Side-chain substitutions in a minibinder against a Chryseobacterium DUF6876 protein

The target was a DUF6876 domain-containing protein from Chryseobacterium.

Target sequence: MNSNNRTSANDLYNVYLVPEELHGYKDGYEFTEGVYDITTYENCLWLFDLILDQKTDADPETQIWCLKRMKQDFFMLTCKNKEGRKCAEIKNVEACFYFDDLTIIKKGKLFCLPIEENIY

Starting minibinder sequence: SDELREKLIEILRDAIEFFRENGFEELARIVEEYLESGEVSEEMMERIKEFVEIGREVAEENPEVSPEIRFILSAAAIVYRILLRQAQRQ

Co-folded model of the target and the binder:
Amino acid sequence: MNSNNRTSANDLYNVYLVPEELHGYKDGYEFTEGVYDITTYENCLWLFDLILDQKTDADPETQIWCLKRMKQDFFMLTCKNKEGRKCAEIKNVEACFYFDDLTIIKKGKLFCLPIEENIY
Amino acid sequence: SDELREKLIEILRDAIEFFRENGFEELARIVEEYLESGEVSEEMMERIKEFVEIGREVAEENPEVSPEIRFILSAAAIVYRILLRQAQRQ
Repeated sequence: MNSNNRTSANDLYNVYLVPEELHGYKDGYEFTEGVYDITTYENCLWLFDLILDQKTDADPETQIWCLKRMKQDFFMLTCKNKEGRKCAEIKNVEACFYFDDLTIIKKGKLFCLPIEENIY
Repeated sequence: SDELREKLIEILRDAIEFFRENGFEELARIVEEYLESGEVSEEMMERIKEFVEIGREVAEENPEVSPEIRFILSAAAIVYRILLRQAQRQ
């Protein structure tokens, strides 16, 4: 099987064009509708817990978190700011996740998809 | 934009093949009819809505469901959002 032929999650979840009610998560964090849907359908709350474990909330900058398949069921998770400076890197993340990659935007305690970044 | 529209059409085409390969012939026909005519009947909208509502419950309540099945469920949900948006245009 060619794992590089799978779609990016953001290409499927690219239909969230208007603001909707936010969904509460632990410790005052919130999900947009797009993030809520992807956590529900793709069973990936573990990803958000992993992000929170990196303890990056002291930095008020917008964070760009990318999960990317390296091979088979192993991924790398990285965080960059808007200038491209890497803030975190976690290798060898083992996961059952269909897509080859997923990008999540973190603005303080709000998680959103890239398509949603400027509508909340 | 034309780029977003092309991506949505590509998603719908991939969904047809995926639904058929996995035995979801009715879902495949709904998407196919939309791509051919630009419209989805009220009956077809109700059928996909019901599948999407059940699929959300399955995805929420059954963490052991495979990634491939989860992709089917999410693809159907995204297709439904696209069809709803198009049905509300005049």

All structures and all effects of sequence changes described here were inferred from computational predictions, and none was measured.

The first trial changed serine 74 to phenylalanine in the binder's fourth helix, and was predicted to weaken binding relative to the starting design, which stayed as the reference. Ser74 had rested against the target's Tyr41 and hydrogen-bonded to its Glu42. The ring reached the target's Tyr13, Asp37 and Ile38 but could not make that bond. The binder's Glu68 also lost a salt bridge, and its Arg70 a backbone hydrogen bond, suggesting that the added bulk unsettled nearby polar contacts.

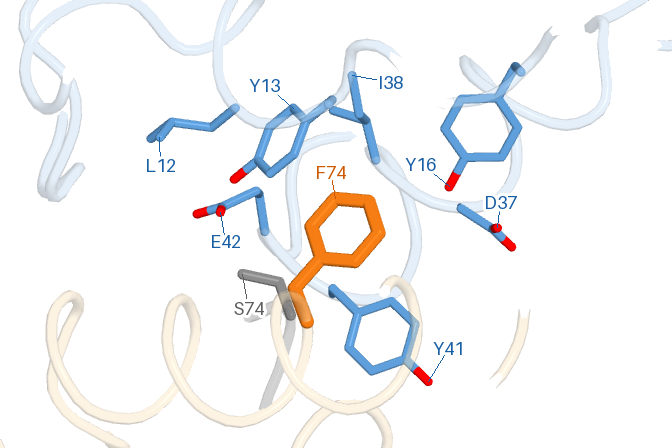
Serine 74 to phenylalanine near the target's Tyr13, Tyr41 and Glu42, with the old side chain gray, the new one orange and target residues blue. Only one of the repeated predictions is pictured each time, with dashes for its possible hydrogen bonds; a bond that most other predictions lack is treated as absent in the text.

Trial 2 combined glutamate 68 to tyrosine with phenylalanine 71 to isoleucine, both in the fourth helix, and was predicted to diminish binding greatly. Glu68 had formed a salt bridge with the target's Arg6, while Phe71 lay against the target's Leu12, Tyr98 and Phe99. The variant could not be placed reliably on the target. Losing either the charge pair or the broad aromatic face might have been responsible.

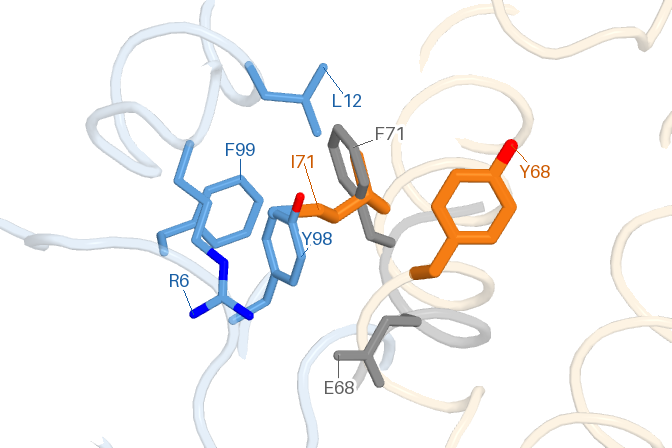
Glutamate 68 to tyrosine and phenylalanine 71 to isoleucine, with the target's Arg6, Leu12, Tyr98 and Phe99.

In trial 3, lysine 7 to serine in the first helix and alanine 59 to leucine in the third were together predicted to be very harmful. Lys7 had only grazed the target's Asp11 and Asn14, and serine made no lasting contact. Leu59 still met the target's Tyr41, but the binder's Ile11, Arg56 and Glu60 lost packing. The larger leucine may have held the third helix away, although it was not tested alone.

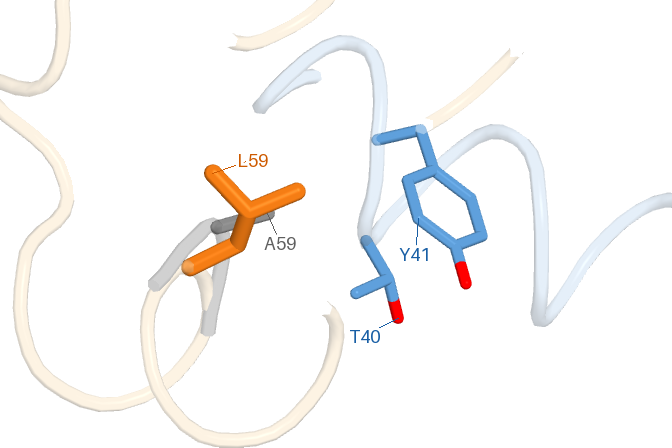
Alanine 59 to leucine beside the target's Thr40 and Tyr41.

Trial 4 changed proline 67 to phenylalanine and phenylalanine 71 to valine, and was predicted to weaken binding severely. Pro67, early in the fourth helix, had fitted against the target's Cys96 and Tyr98, and the variant had no dependable bound arrangement. As in trial 2, a smaller branched residue had replaced Phe71. This hinted that the ring mattered, though both trials carried a second substitution.

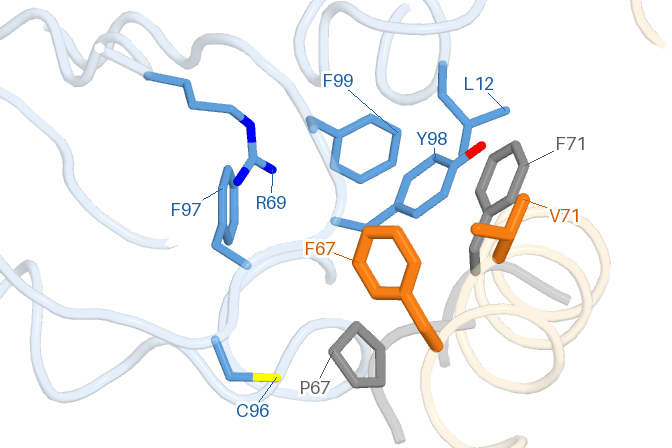
Proline 67 to phenylalanine and phenylalanine 71 to valine near the target's Leu12, Cys96, Tyr98 and Phe99.

Arginine 81 to lysine, further along the fourth helix, was predicted to strengthen binding in trial 5. Arg81 had packed against the target's Val15 and Tyr16 and formed salt bridges with its Glu20, Glu33 and Asp37. Lysine kept the packing without those bridges, while the binder's Arg56 gained contact with the target's Thr40. The slimmer side chain may have let the helices settle better while retaining a positive charge near the acidic patch. This variant became the reference.

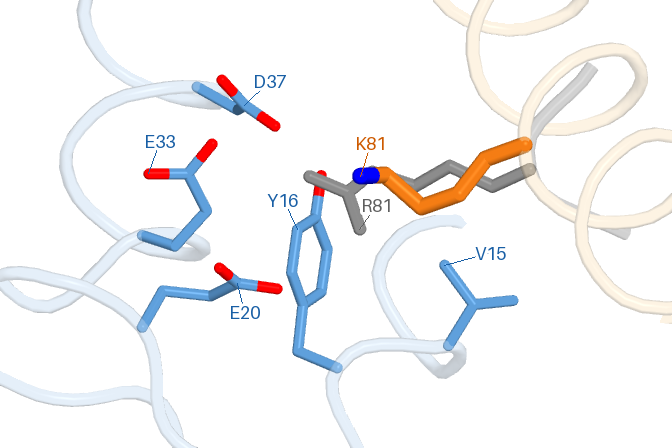
Arginine 81 to lysine among the target's Val15, Tyr16, Glu20, Glu33 and Asp37.

Trial 6 paired leucine 8 to phenylalanine in the first helix with alanine 77 to leucine in the fourth, and was predicted to leave binding about the same. Leu77 extended the alanine's contact with the target's Tyr41 to Asp37, and the binder's Lys81 formed salt bridges with the target's Glu33 and Asp37. However, Phe8 left the target's Leu12 and only brushed Val15 and Leu17, so gains and losses may have canceled. Neither substitution was kept.

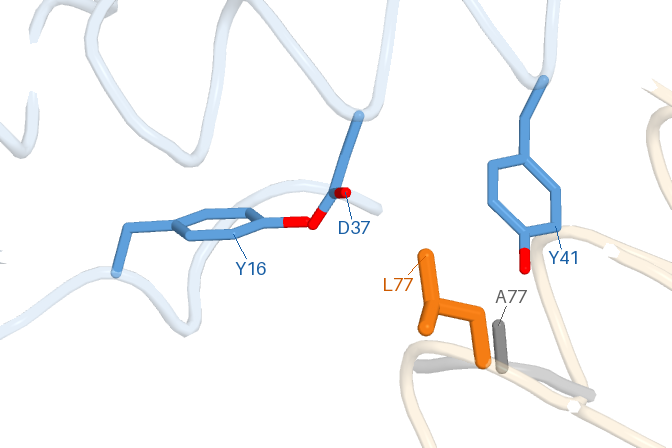
Alanine 77 to leucine with the target's Tyr16, Asp37 and Tyr41.

Leucine 8 to phenylalanine alone, in trial 7, was predicted to be harmless but no help, and was not adopted. The ring rested on the target's Leu12 just as leucine had, apparently exchanging one adequate hydrophobic contact for another.

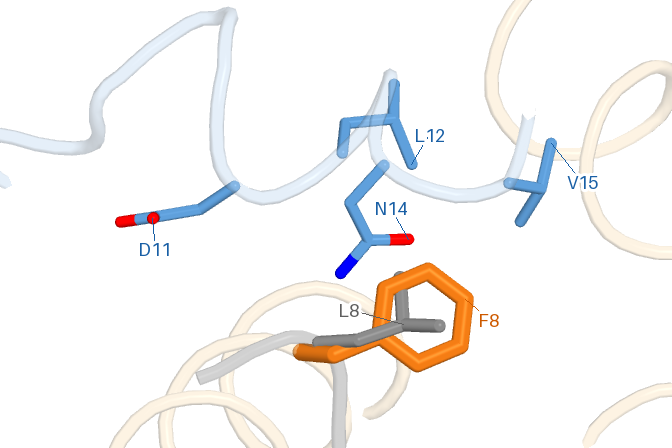
Leucine 8 to phenylalanine beside the target's Asp11, Leu12, Asn14 and Val15.

Trial 8 made alanine 77 to glycine and isoleucine 78 to leucine in the fourth helix, a pair predicted to diminish binding sharply. Gly77 hardly reached the target's Tyr41. Ile78 had spanned the target's Leu12, Tyr13, Val15 and Tyr16, whereas leucine missed Val15 and Tyr16. The binder's Lys81 gained salt bridges but also left the target's Val15. Poorer hydrophobic fit and glycine's tendency to loosen helices were both plausible causes.

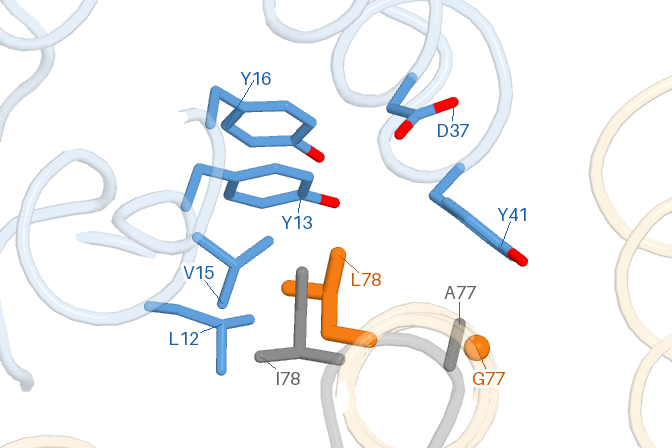
Alanine 77 to glycine and isoleucine 78 to leucine, with the target's Leu12, Tyr13, Val15, Tyr16 and Tyr41.

In trial 9, arginine 70 to glutamine together with lysine 81 to arginine was predicted to be very harmful. Arg70, in the fourth helix, had hydrogen-bonded to the backbone of the target's Thr40 and Tyr41 and lain along Glu42 and Asn43. The shorter, neutral glutamine would be unlikely to reproduce that, and no credible complex emerged. Arg81 had been compatible with docking in the starting design, which pointed toward the loss of Arg70, although the reversion probably cost something too.

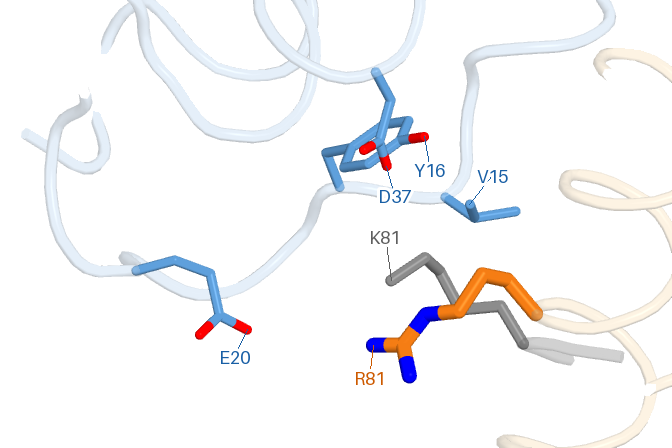
Lysine 81 to arginine near the target's Val15, Tyr16, Glu20 and Asp37, with the variant laid onto the earlier design's pose.

Trial 10 introduced arginine 56 to histidine in the third helix and lysine 81 to proline in the fourth, and was predicted to weaken binding greatly. His56 kept contact with the target's Tyr41 but lacked the arginine's salt bridge to Asp37 and its packing on Thr40. Pro81 made no sustained contact, and the binder's Glu60, Leu73 and Ile78 also lost packing. Proline lacks the amide hydrogen that a helix needs, so distortion of the fourth helix was a likely contributor.

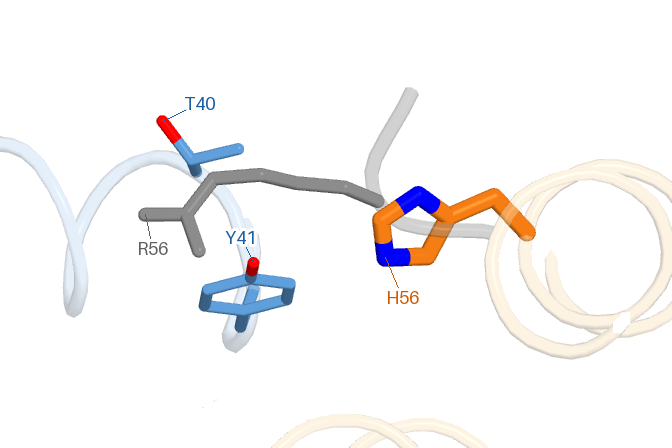
Arginine 56 to histidine beside the target's Thr40 and Tyr41, with the old binder laid onto the new pose.

Leucine 4 to glutamine and leucine 8 to phenylalanine, both in the first helix, were predicted to boost binding in trial 11. Phe8 stayed on the target's Leu12, and the binder's Phe18 gained contact with the target's Tyr98. Gln4 only skimmed the target's Asn14, where Leu4 had packed and made a backbone hydrogen bond. Since Phe8 alone had been neutral, the gain appeared to depend on Gln4, though its contacts did not explain why. Both substitutions entered the reference.

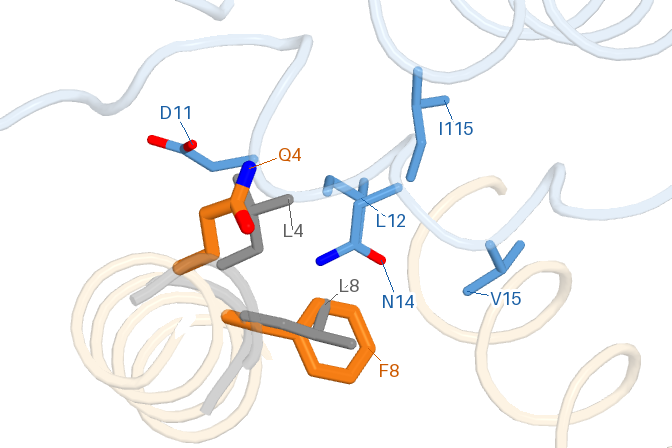
Leucine 4 to glutamine and leucine 8 to phenylalanine near the target's Asp11, Leu12, Asn14 and Val15.

Trial 12 combined methionine 45 to leucine in the third helix with alanine 77 to leucine, and was predicted to make little difference. Position 45 had no steady contact with the target in either form, while Leu77 again reached the target's Asp37 and Tyr41. The binder's first helix traded contacts with the target's Thr7, Asp11 and Leu12 for others with Val15 and Leu17, seemingly an even exchange. The reference stood.

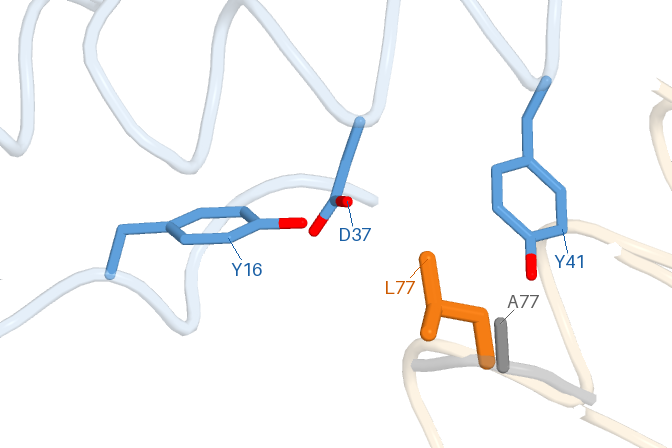
Alanine 77 to leucine near the target's Tyr16, Asp37 and Tyr41.

Phenylalanine 8 to tyrosine, in trial 13, was predicted to be harmful. The ring moved from the target's Leu12 to Leu17, and the binder's Lys7 and Ile11 lost contact with the target's Asp11. The added hydroxyl may have been poorly suited to a hydrophobic site that had accepted both leucine and phenylalanine.

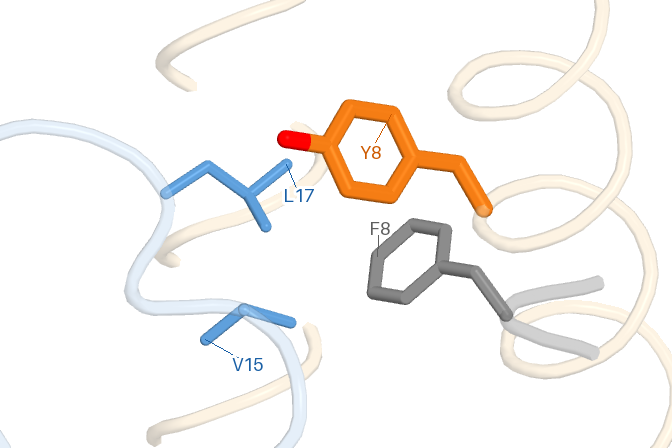
Phenylalanine 8 to tyrosine with the target's Val15 and Leu17, the old binder laid onto the new pose.

Trial 14 changed glutamate 57 to lysine in the third helix and was predicted to be harmless, with no gain to carry forward. Neither side chain held a contact with the target, which probably explained why reversing the charge mattered so little.

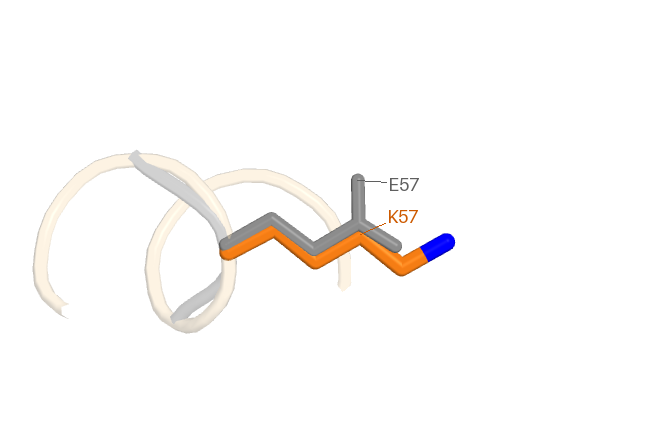
Glutamate 57 to lysine, with no target residue close enough to be drawn.

In trial 15, valine 65 to leucine in the loop before the fourth helix and leucine 73 to phenylalanine within that helix were predicted to diminish binding. Position 65 stayed clear of the target, and Phe73 met the target's Tyr41 as leucine had. The extra bulk found no new partner, while the binder's Phe18 lost the target's Tyr98. The contacts did not show which substitution was responsible.

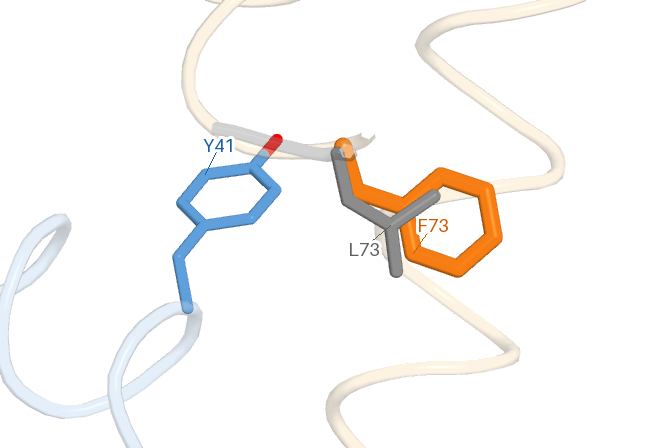
Leucine 73 to phenylalanine beside the target's Tyr41.

Arginine 56 to tyrosine was predicted to leave binding essentially unchanged in trial 16, and was not retained. Tyrosine preserved packing against the target's Thr40 and Tyr41 and replaced the salt bridge to Asp37 with a hydrogen bond to Tyr36, although the binder's Glu60 lost the target's Thr40. A positive charge therefore seemed dispensable here when another large side chain supplied a polar contact.

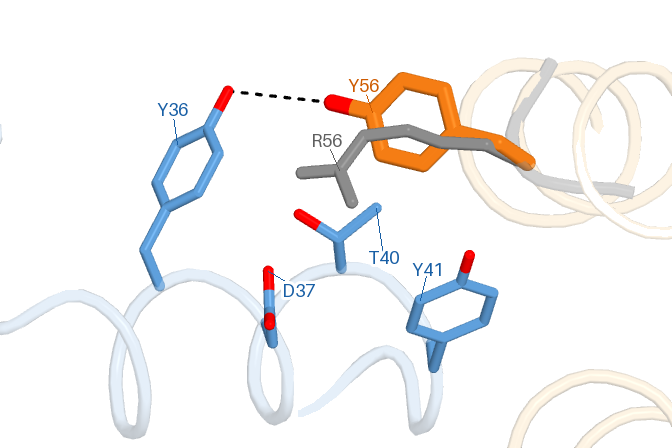
Arginine 56 to tyrosine among the target's Tyr36, Asp37, Thr40 and Tyr41.

Trial 17 joined arginine 5 to glutamate in the first helix with alanine 77 to leucine, and was predicted to strengthen binding. Neither residue at position 5 held a target contact, and Leu77 covered the target's Asp37 and Tyr41. The binder's Gln4 gained a hydrogen bond to the backbone of the target's Asn14, and Phe8 shifted from the target's Leu12 to Val15 and Leu17. Leu77 had brought no net gain in earlier pairings, so Glu5 may have helped indirectly, but neither was tested alone. Both passed into the reference.

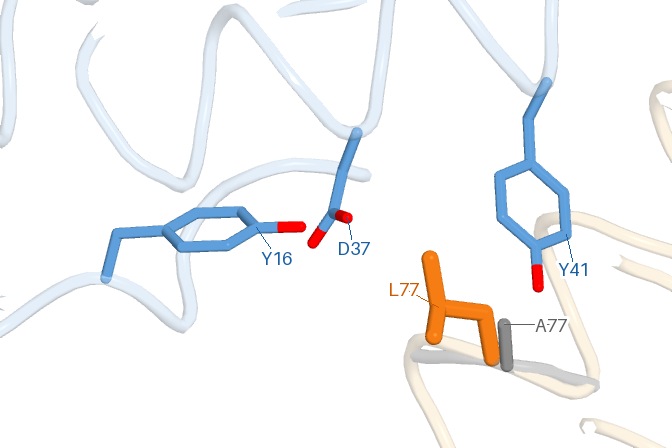
Alanine 77 to leucine alongside the target's Tyr16, Asp37 and Tyr41.

Trial 18 made arginine 56 to methionine and lysine 81 to arginine, and was predicted to weaken binding severely. Met56 kept the target's Tyr41 but could not form the salt bridge to Asp37, and the binder's Ala59 and Glu60 lost the target's Thr40. Arg81 retained the lysine's salt bridges to the target's Glu33 and Asp37 but left Val15 and Tyr16. The result agreed with the earlier preference for lysine, although the missing polar contact at position 56 could also have contributed.

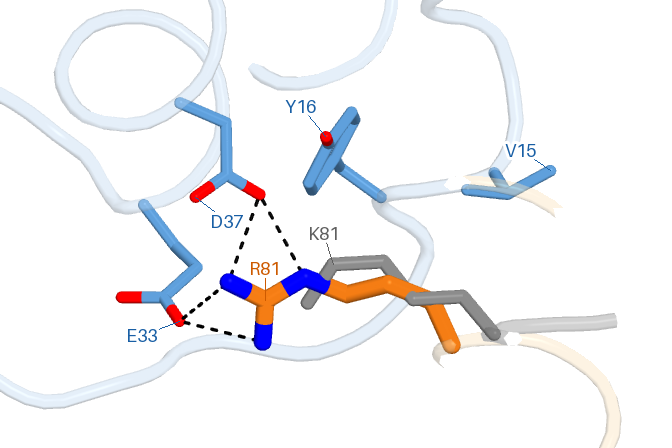
Lysine 81 to arginine with the target's Val15, Tyr16, Glu33 and Asp37.

The best design overall came from trial 17 and differed from the start by Gln4, Glu5, Phe8, Leu77 and Lys81. It was predicted to bind far more strongly than the starting design, with a confidently modelled interface.

Final minibinder sequence: SDEQEEKFIEILRDAIEFFRENGFEELARIVEEYLESGEVSEEMMERIKEFVEIGREVAEENPEVSPEIRFILSAALIVYKILLRQAQRQ

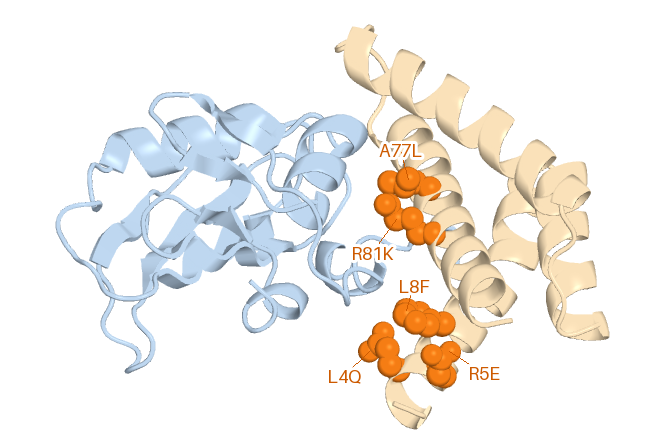
The final complex, with the target pale blue, the binder pale orange and side chains that differ from the start as orange spheres.

The predictions favored a binder whose fourth helix carried most of the interface. Its hydrophobic contacts came from Pro67 against the target's Cys96 and Tyr98, an aromatic Phe71 against the target's Leu12, Tyr98 and Phe99, and a branched Ile78 across the target's Leu12, Tyr13, Val15 and Tyr16. The binder's Ala59, Leu73 and Leu77 surrounded the target's Tyr41. Favored polar residues were Arg70 for the target's backbone at Thr40 and Tyr41, a small Ser74 for the target's Glu42, and lysine rather than arginine at 81, lying over the target's Val15 and Tyr16 near Glu33 and Asp37. Binder position 56 accepted arginine or tyrosine, while the first helix did best with Gln4, Glu5 and a nonpolar Phe8.

The predictions argued most directly against phenylalanine at binder position 74 and tyrosine at 8. Paired substitutions also cautioned against shrinking Arg70 or Phe71, replacing Pro67, Glu68 or Ile78, enlarging Ala59 or Leu73, and placing glycine or proline in the middle of the fourth helix, though their individual costs remained uncertain.